Nanobody variants against a DUF4224 domain-containing protein

The target is a DUF4224 domain-containing protein from Betaproteobacteria, and the sequence used may be just one domain of it. The site is formed mostly by helices, with a few loop residues, and mixes aliphatic side chains with charged ones. The binder is a nanobody (VHH).

Target sequence: MSQTFLTQDEVRELTGRTKFKSQDHVLSVLGIEHKVRPDGSMIVLRAHVEQLLGCGTSKRPRSHEYEIDRSLM

Starting nanobody: ELQLVESGGGLVQAGGSLTVSCAASGRGGHFVAEAWSRQAPGKERELVAGIISWIGTKYADTVKGRFTISRDNAKNTLYLQMNSLKPEDTAMYYCAAQTLSDDDNVEEHLYWGQGTQVTVSG

Modelled complex:
Amino acid sequence: MSQTFLTQDEVRELTGRTKFKSQDHVLSVLGIEHKVRPDGSMIVLRAHVEQLLGCGTSKRPRSHEYEIDRSLM
Amino acid sequence: ELQLVESGGGLVQAGGSLTVSCAASGRGGHFVAEAWSRQAPGKERELVAGIISWIGTKYADTVKGRFTISRDNAKNTLYLQMNSLKPEDTAMYYCAAQTLSDDDNVEEHLYWGQGTQVTVSG
């Protein structure tokens, strides 16, 4: 089964937040691309989140990304 | 402030198994990602395995099928089970944790442990 987007539970676990505005803010801090549904919930691609650990997203400039070698995750 | 302490390293024969642990203590906020990296003498530090917050795990190609990353939430401890060890797995193994502060001024933090030595003789 392919799940293109994170579930609402997965967004909650990833961000540690229950309110949609807070989730939106955390995803922006983490540099994770996302969209907001009409009901306020987050649309987050699973592949993009997994790339935070993978080699393919290593060179995006962020203040804290260099401390975990994200290019190797 | 979060502190990470690795343990469980040592000398092991090729083909053997070893578990290294990373105990987290202190104030760290919400864990987003946790990882094991390693550095052999004369080489650059490389990712070995990582966990993103209950969503997924990732392994370096060189350890797939042999190593397993896991977490015990009750003990706030990250593990790396290493099986079928090879001399080329010899390295200092470091754990890392990426966290988010719990307050409304969400701040991202990265913590590293001091490392634990794994030596595989063959």
């Amino acid at each position: 089964m392919s799940q293109t987007f994170l579930t609402q539970d997965e967004v909650r676990e990833l961000t540690g937040r229950t309110k949609f505005k807070s989730q939106d803010h955390v995803l922006s801090v983490l540099g994770i691309e996302h969209k907001v549904r009409p009901d306020g919930s987050m649309i987050v691609l699973r592949a993009h989140v997994e790339q935070l650990l993978g080699c393919g997203t290593s060179k995006r400039p962020r203040s804290h990304e260099y401390e975990i070698d994200r290019s190797l995750m | 402030e979060l502190q990470l302490v690795e343990s469980g390293g040592g000398l092991v024969q090729a083909g053997g198994s070893l578990t290294v642990s990373c105990a987290a203590s202190g104030r760290g906020g919400h864990f987003v990602a946790e990882a094991w990296s390693r550095q052999a003498p004369g080489k650059e530090r490389e990712l070995v395995a990582g966990i993103i917050s209950w969503i997924g795990t990732k392994y370096a190609d060189t350890v797939k099928g042999r190593f397993t990353i896991s977490r015990d939430n009750a003990k706030n401890t990250l593990y790396l089970q290493m099986n079928s060890l090879k001399p080329e797995d010899t390295a200092m193994y470091y754990c890392a944790a990426q966290t988010l502060s719990d307050d409304d001024n969400v701040e991202e933090h990265l913590y590293w442990g001091q490392g634990t030595q794994v030596t595989v003789s063959g």

Numbering is sequential along each chain and follows no antibody scheme. Target residues are labelled as such, and all others belong to the nanobody. Each round is compared with the parent, the best design up to that point. All structures and outcomes come from comparing computer-predicted complexes, not from measurement.

Round 1 applies Lys58Phe + Asp102Phe to the starting nanobody and is predicted to impair binding. In the parent, Lys58 of CDR2 rests against target Leu53, while Asp102 of CDR3 only grazes target Arg17. Two charged side chains become bulky aromatic ones, but the variant cannot be placed reliably on the target, and neither mutation can be singled out.

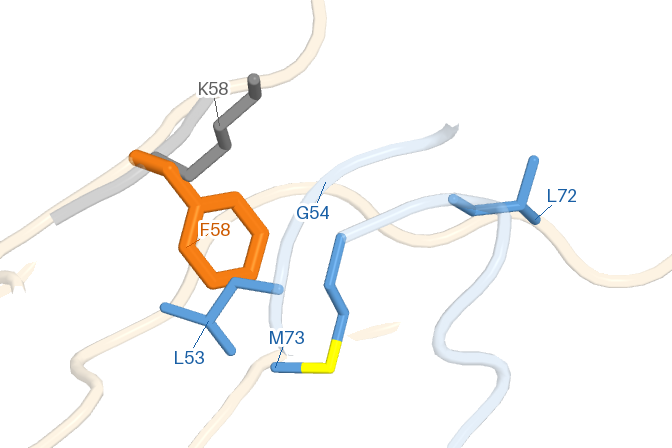
Lys58Phe with target Leu53, Gly54, Leu72 and Met73, showing the old side chain in gray, the new one in orange and target residues in blue. Each close-up shows one of several predicted models, with close polar atoms joined by dashes; the text goes by what most predictions agree on, which may be fewer bonds.

In round 2, Gln98Leu gives a poorer predicted binder. Gln98, in CDR3, makes marginal contact with target Leu30. Leucine might seem a natural partner for another leucine, yet no dependable binding mode emerges, and the contacts do not explain why.

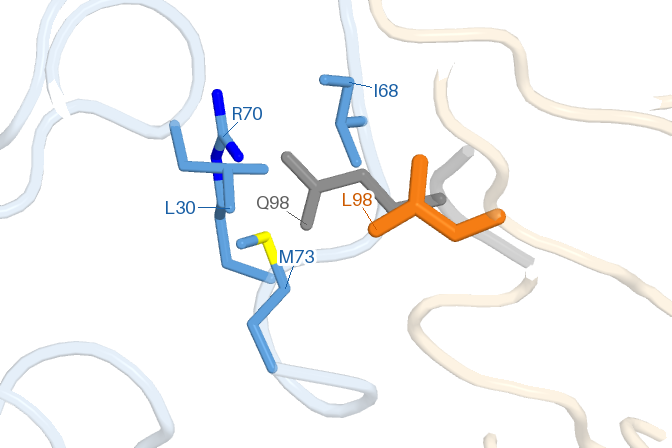
Gln98Leu with target Leu30, Ile68, Arg70 and Met73.

Leu100Thr, in round 3, is expected to hurt. Leu100 of CDR3 makes a hydrophobic contact with target Leu30, and the placement of the threonine variant is uncertain. A shorter side chain bearing a hydroxyl probably covers this nonpolar surface less well.

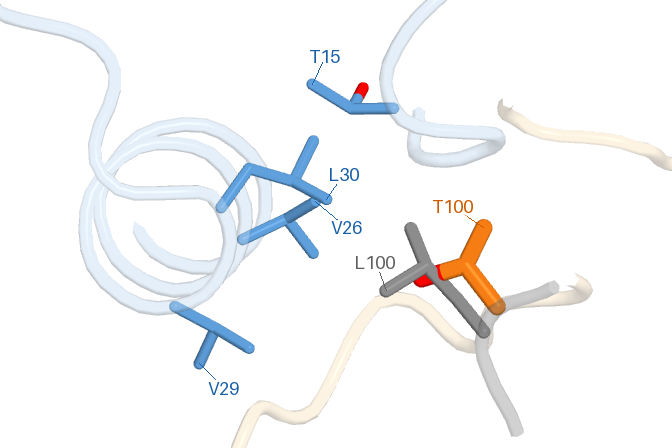
Leu100Thr with target Thr15, Val26, Val29 and Leu30.

Round 4 tests Ile52Val + Asp102Phe, which is predicted to destabilize the complex. Ile52 of CDR2 lies against target Val49 and Leu53, whereas Asp102 hardly reaches target Arg17. The variant has no well-defined orientation. Removing a carbon at position 52 could loosen the hydrophobic fit, but Asp102Phe also appears in round 1 and may be responsible.

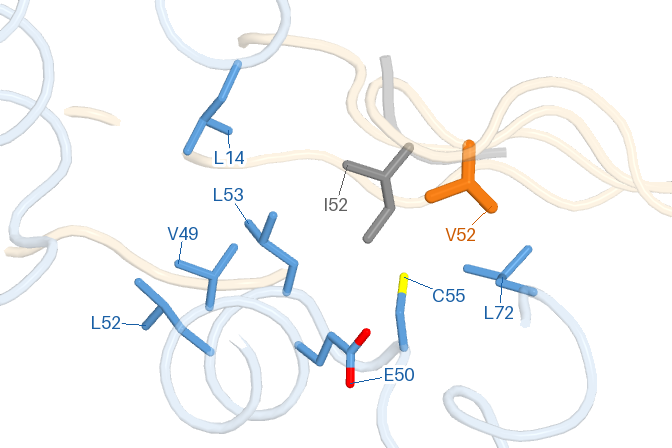
Ile52Val with nearby target residues, including Leu14, Val49, Leu52 and Leu53.

In round 5, Ser101Asp + Leu110Ile is predicted to impair binding. Both positions are in CDR3, where the backbone of Ser101 hydrogen-bonds to target Arg17 and Leu110 has no consistent partner on the target. The modelled complex is too uncertain to show what either replacement does.

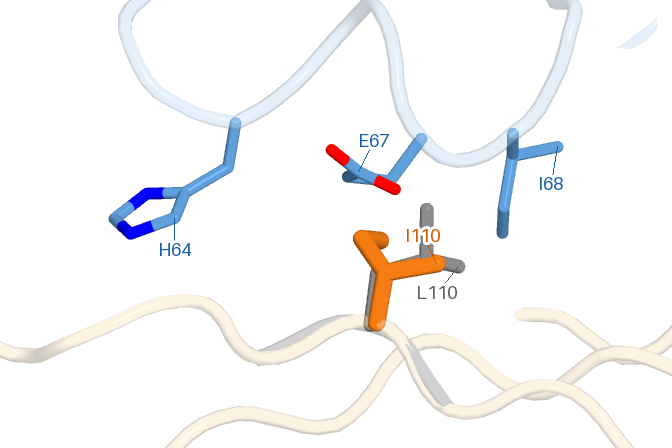
Leu110Ile with target His64, Glu67 and Ile68.

Round 6 introduces Val32Ser + Glu34Val in CDR1, and the result is a poorer predicted binder. Val32 joins Leu100 in covering target Leu30, while Glu34 makes no lasting contact. Serine plausibly gives up some of that nonpolar cover, although the variant cannot be positioned with confidence and the mutations are not tested separately.

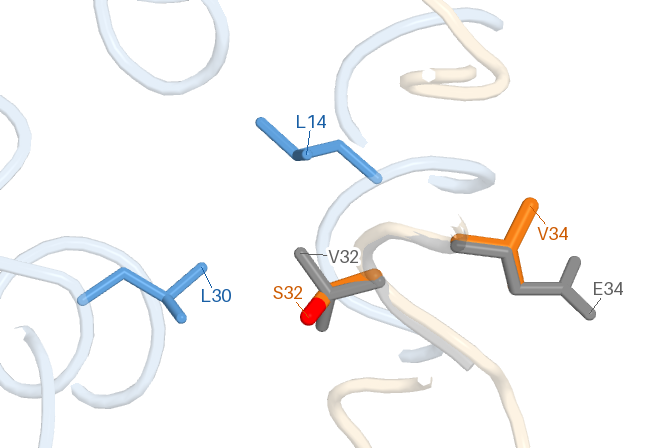
Val32Ser + Glu34Val with target Leu14 and Leu30.

Round 7 takes Ser101Asp alone, and it is expected to hurt. A carboxylate might be thought to attract target Arg17, but the parent's hydrogen bond uses the backbone of residue 101 and needs no charge. Aspartate may instead disturb a loop that already carries Asp102, Asp103 and Asp104, though there is no reliable structure to confirm this. The mutation could by itself account for round 5.

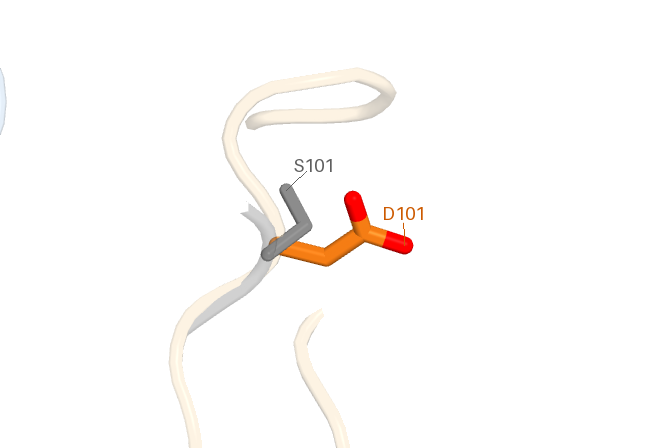
Ser101Asp, with no target residue near enough to be drawn.

Ser53Asp + Ile55Leu, in round 8, is predicted to destabilize the complex. In CDR2, Ser53 brushes target Glu13 and Leu14, and Ile55 nestles against target Leu6, Glu10 and Leu14. Aspartate could be repelled by the glutamates, or the different branching of leucine could spoil the fit. With the variant's placement unresolved, both remain possible.

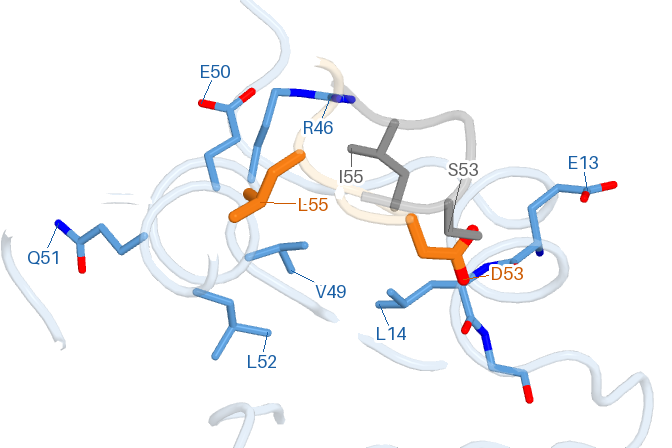
Ser53Asp + Ile55Leu with target residues including Glu13, Leu14, Arg46 and Val49.

Round 9 combines Ala35Val + Gly50Ser + Ala96Pro + Ser101His and yields a poorer predicted binder. Ala35 of CDR1 and Ala96 of CDR3 have no steady contact with the target, Gly50 of CDR2 skims target Leu53, and Ser101 supplies its backbone bond to target Arg17. Every mutation adds bulk, and proline also restricts the backbone, so the loops may be distorted. No trustworthy model of the complex is available to locate the cause.

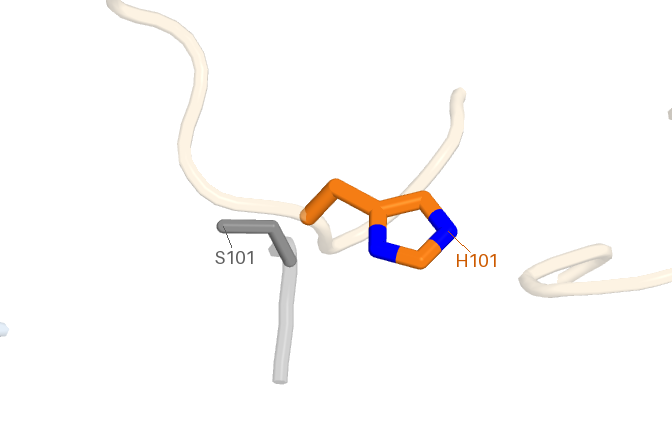
Ser101His, with no target residue within drawing range.

In round 10, Ile52Leu + Glu108Asp is expected to hurt. The parent sets Ile52 against target Val49 and Leu53, and Glu108 of CDR3 forms a salt bridge with target Arg62. Both mutations keep the chemical class while altering shape or reach, yet the variant has no clear binding mode. Geometry may therefore matter at one or both positions.

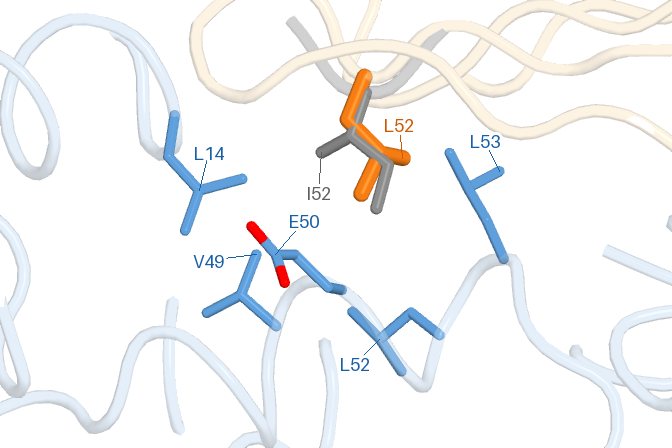
Ile52Leu with target Leu14, Val49, Glu50, Leu52 and Leu53.

Round 11 tests Gln98Leu + Glu108Arg, which is predicted to improve binding and becomes the parent. The salt bridge from Glu108 to target Arg62 gives way to a hydrogen bond from Arg108 to the backbone of target Leu30, a role suited to a long side chain rich in donors. The nanobody shifts, residue 98 trades its glancing contact with target Leu30 for packing against target Leu72, and Leu100 now also meets target Thr15. Since Gln98Leu alone is unfavorable in round 2, Arg108 makes the difference when Leu98 is present. Whether the leucine contributes is not established.

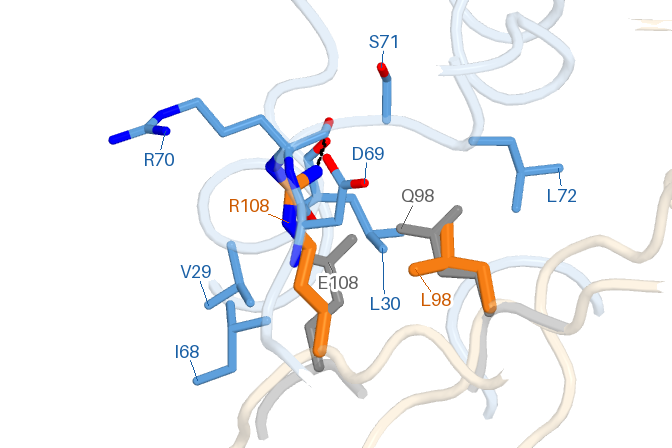
Gln98Leu + Glu108Arg with target residues including Val29, Leu30 and Leu72.

Trp54Asn, in round 12, is predicted to stabilize the complex and is carried forward. Trp54 of CDR2 leans on target Glu13, whereas Asn54 contacts both target Glu10 and Glu13. The binder moves again, so that Ser53 hydrogen-bonds to the backbone of target Glu13 and Leu14, and Ile52 reaches target Glu50. Removing the large indole probably lets the loop settle closer to this acidic helix.

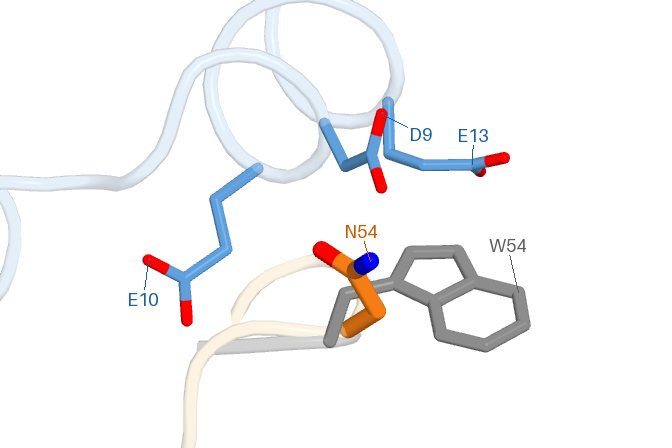
Trp54Asn with target Asp9, Glu10 and Glu13.

In round 13, Glu34Tyr + Leu110Ile leaves predicted binding about the same, and the parent is retained. Residue 34 only grazes target Leu53, whether as glutamate or tyrosine. Residue 110 exchanges a faint contact with target Leu72 for equally faint ones with target Cys55 and Gly56. The backbone bond from Ser101 to target Arg17 disappears without an evident net cost.

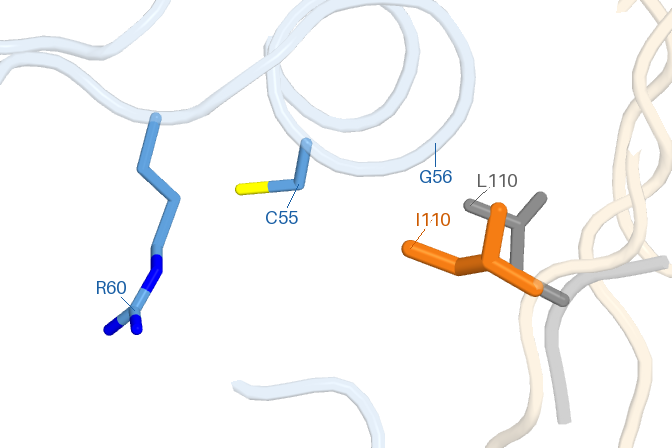
Leu110Ile with target Cys55, Gly56 and Arg60.

Round 14 introduces Ile52His, and the variant is a far poorer predicted binder. Ile52 sits against target Val49, Glu50 and Leu53 in the parent, and with histidine the nanobody has no reliable placement. A flat, polar imidazole is probably a bad match for this largely aliphatic surface. Unlike rounds 4 and 10, this result can be assigned to position 52 alone.

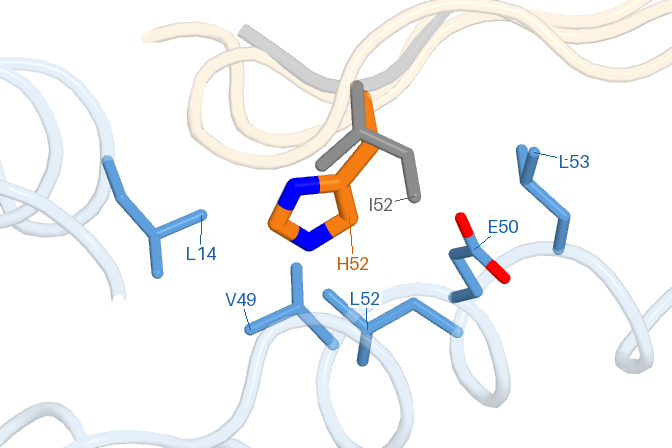
Ile52His with target Leu14, Val49, Glu50, Leu52 and Leu53.

Gly56Met + Ser101Asn, in round 15, is expected to help, and both mutations pass into the parent. Gly56 of CDR2 has no regular partner, while Met56 lies along target Arg46 and Glu50, whose side-chain carbons can accommodate a flexible nonpolar group. Asn101 only brushes target Arg17, where Ser101 makes a backbone hydrogen bond. As the binder repositions, Lys58 gains a salt bridge with target Glu50, Asn54 a hydrogen bond to target Glu13, and Ser37 one to the backbone of target Gly56. In exchange, Leu47 leaves target Leu53, Ile52 leaves target Glu50, and Ser53 loses its bond to the backbone of target Glu13. The methionine contacts are a plausible source of the gain, but neither mutation is isolated.

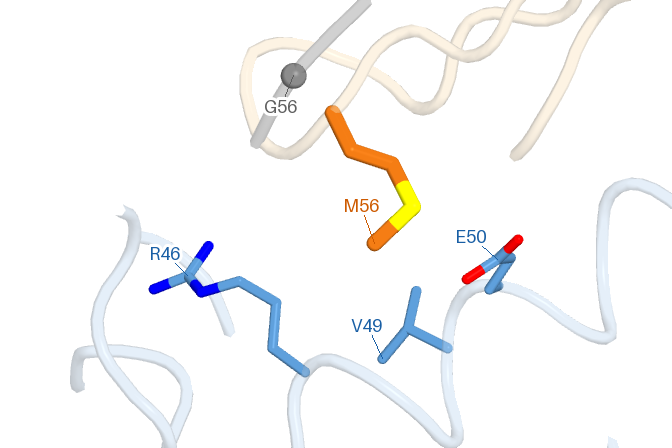
Gly56Met with target Arg46, Val49 and Glu50.

Round 16 combines Ala35Thr + Asn54Gly + Leu100Val + Leu110Glu, giving a better predicted binder that becomes the parent. Ala35 scarcely reaches target Gly56, whereas Thr35 packs against target Leu53. Gly54 gives up the asparagine's hydrogen bond to target Glu13 and merely skims that helix, but Ser53 now bonds to the same glutamate. Val100 keeps the leucine's contacts with target Val26 and Leu30, and Glu110 largely withdraws from target Cys55. Elsewhere, His30 gains contact with target Thr15 and Ala33 with target Leu52. Credit cannot be divided among the mutations. Still, valine resembles threonine in shape, which suggests that polarity rather than size is the problem in round 3, albeit in a different parent.

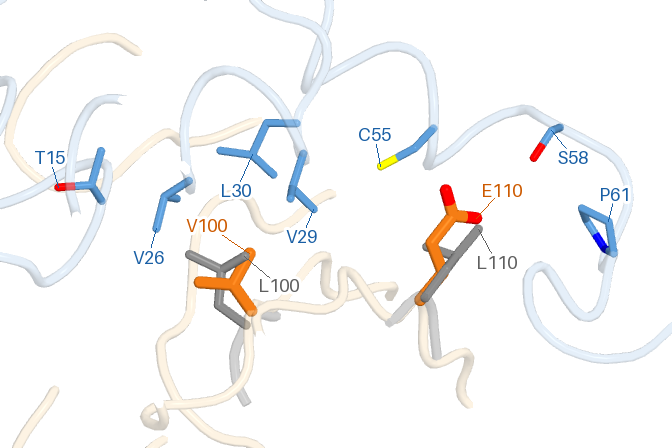
Leu100Val + Leu110Glu with target residues including Val26, Val29, Leu30 and Cys55.

In round 17, Phe31Ile + Thr35Ala + Gly54Asn + Asn101Ser is expected to make little difference and is not adopted. Residue 31 of CDR1 has no steady target contact in either form. Ala35 loses the threonine's packing against target Leu53 and just grazes target Thr57, while Asn54, like the glycine, hardly meets target Glu13. The backbone of residue 101 bonds to target Arg17 in both parent and variant. Ser53 still touches target Glu13 but without the hydrogen bond, Ala33 parts from target Leu52, and framework Trp112 parts from target Gly56. The contacts do not explain why these losses cost so little.

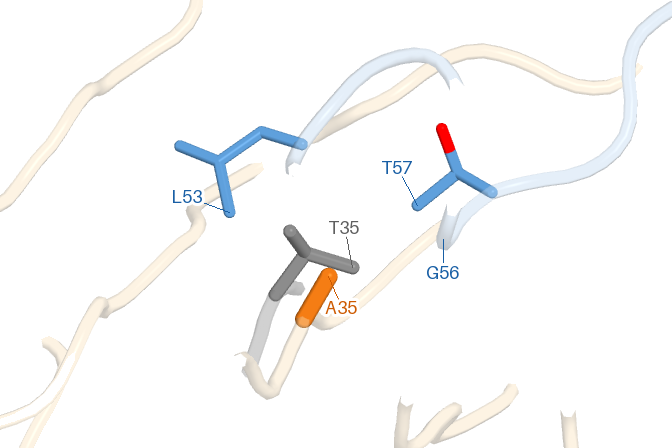
Thr35Ala with target Leu53, Gly56 and Thr57.

The best design overall is that of round 16, a far better predicted binder than the starting nanobody. It carries Ala35Thr + Trp54Gly + Gly56Met + Gln98Leu + Leu100Val + Ser101Asn + Glu108Arg + Leu110Glu.

Final nanobody: ELQLVESGGGLVQAGGSLTVSCAASGRGGHFVAETWSRQAPGKERELVAGIISGIMTKYADTVKGRFTISRDNAKNTLYLQMNSLKPEDTAMYYCAALTVNDDDNVERHEYWGQGTQVTVSG

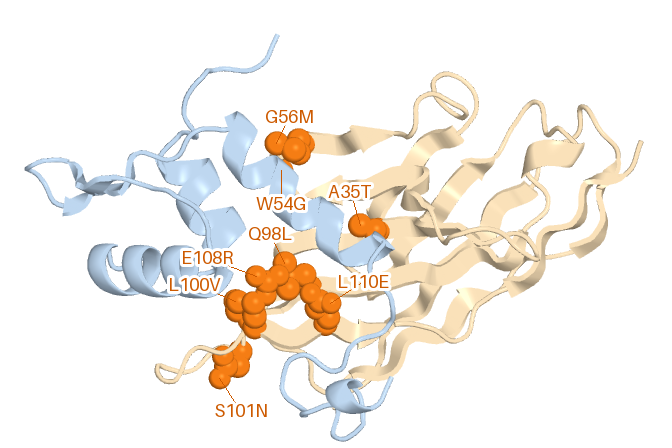
The whole final complex, with the target in pale blue, the nanobody in pale orange and the side chains that differ from the start as orange spheres.

Against this target, the predictions favor nonpolar cover for the exposed helices. Ile52 is the clearest requirement, meeting target Val49, Leu52 and Leu53, with Ala33, Thr35, Met56 and Leu98 contacting the same helix. Ile55 covers target Leu6 and Leu14. Val32, Val106 and an aliphatic residue at position 100, either leucine or valine, cover the patch formed by target Val26, Val29 and Leu30.

Polar contacts surround this packing in the favored model. His30 hydrogen-bonds to the backbone of target Glu13, Leu14 and Gly16, Ser53 bonds to target Glu13, and Lys58 pairs with target Glu50. The backbone of residues 101 to 103 holds target Arg17, and Arg108, favored together with Leu98, bonds to the backbone of target Leu30. Compact, uncharged residues appear to suit position 54 (glycine or asparagine) and position 101 (serine or asparagine), while position 110 seems tolerant.

The predictions argue most strongly against histidine at 52, and also against tryptophan at 54, threonine at 100, aspartate at 101 and Leu98 introduced on its own. Serine at 32, valine or leucine at 52, aspartate at 53 and phenylalanine at 58 or 102 warrant caution, but are seen only alongside other mutations.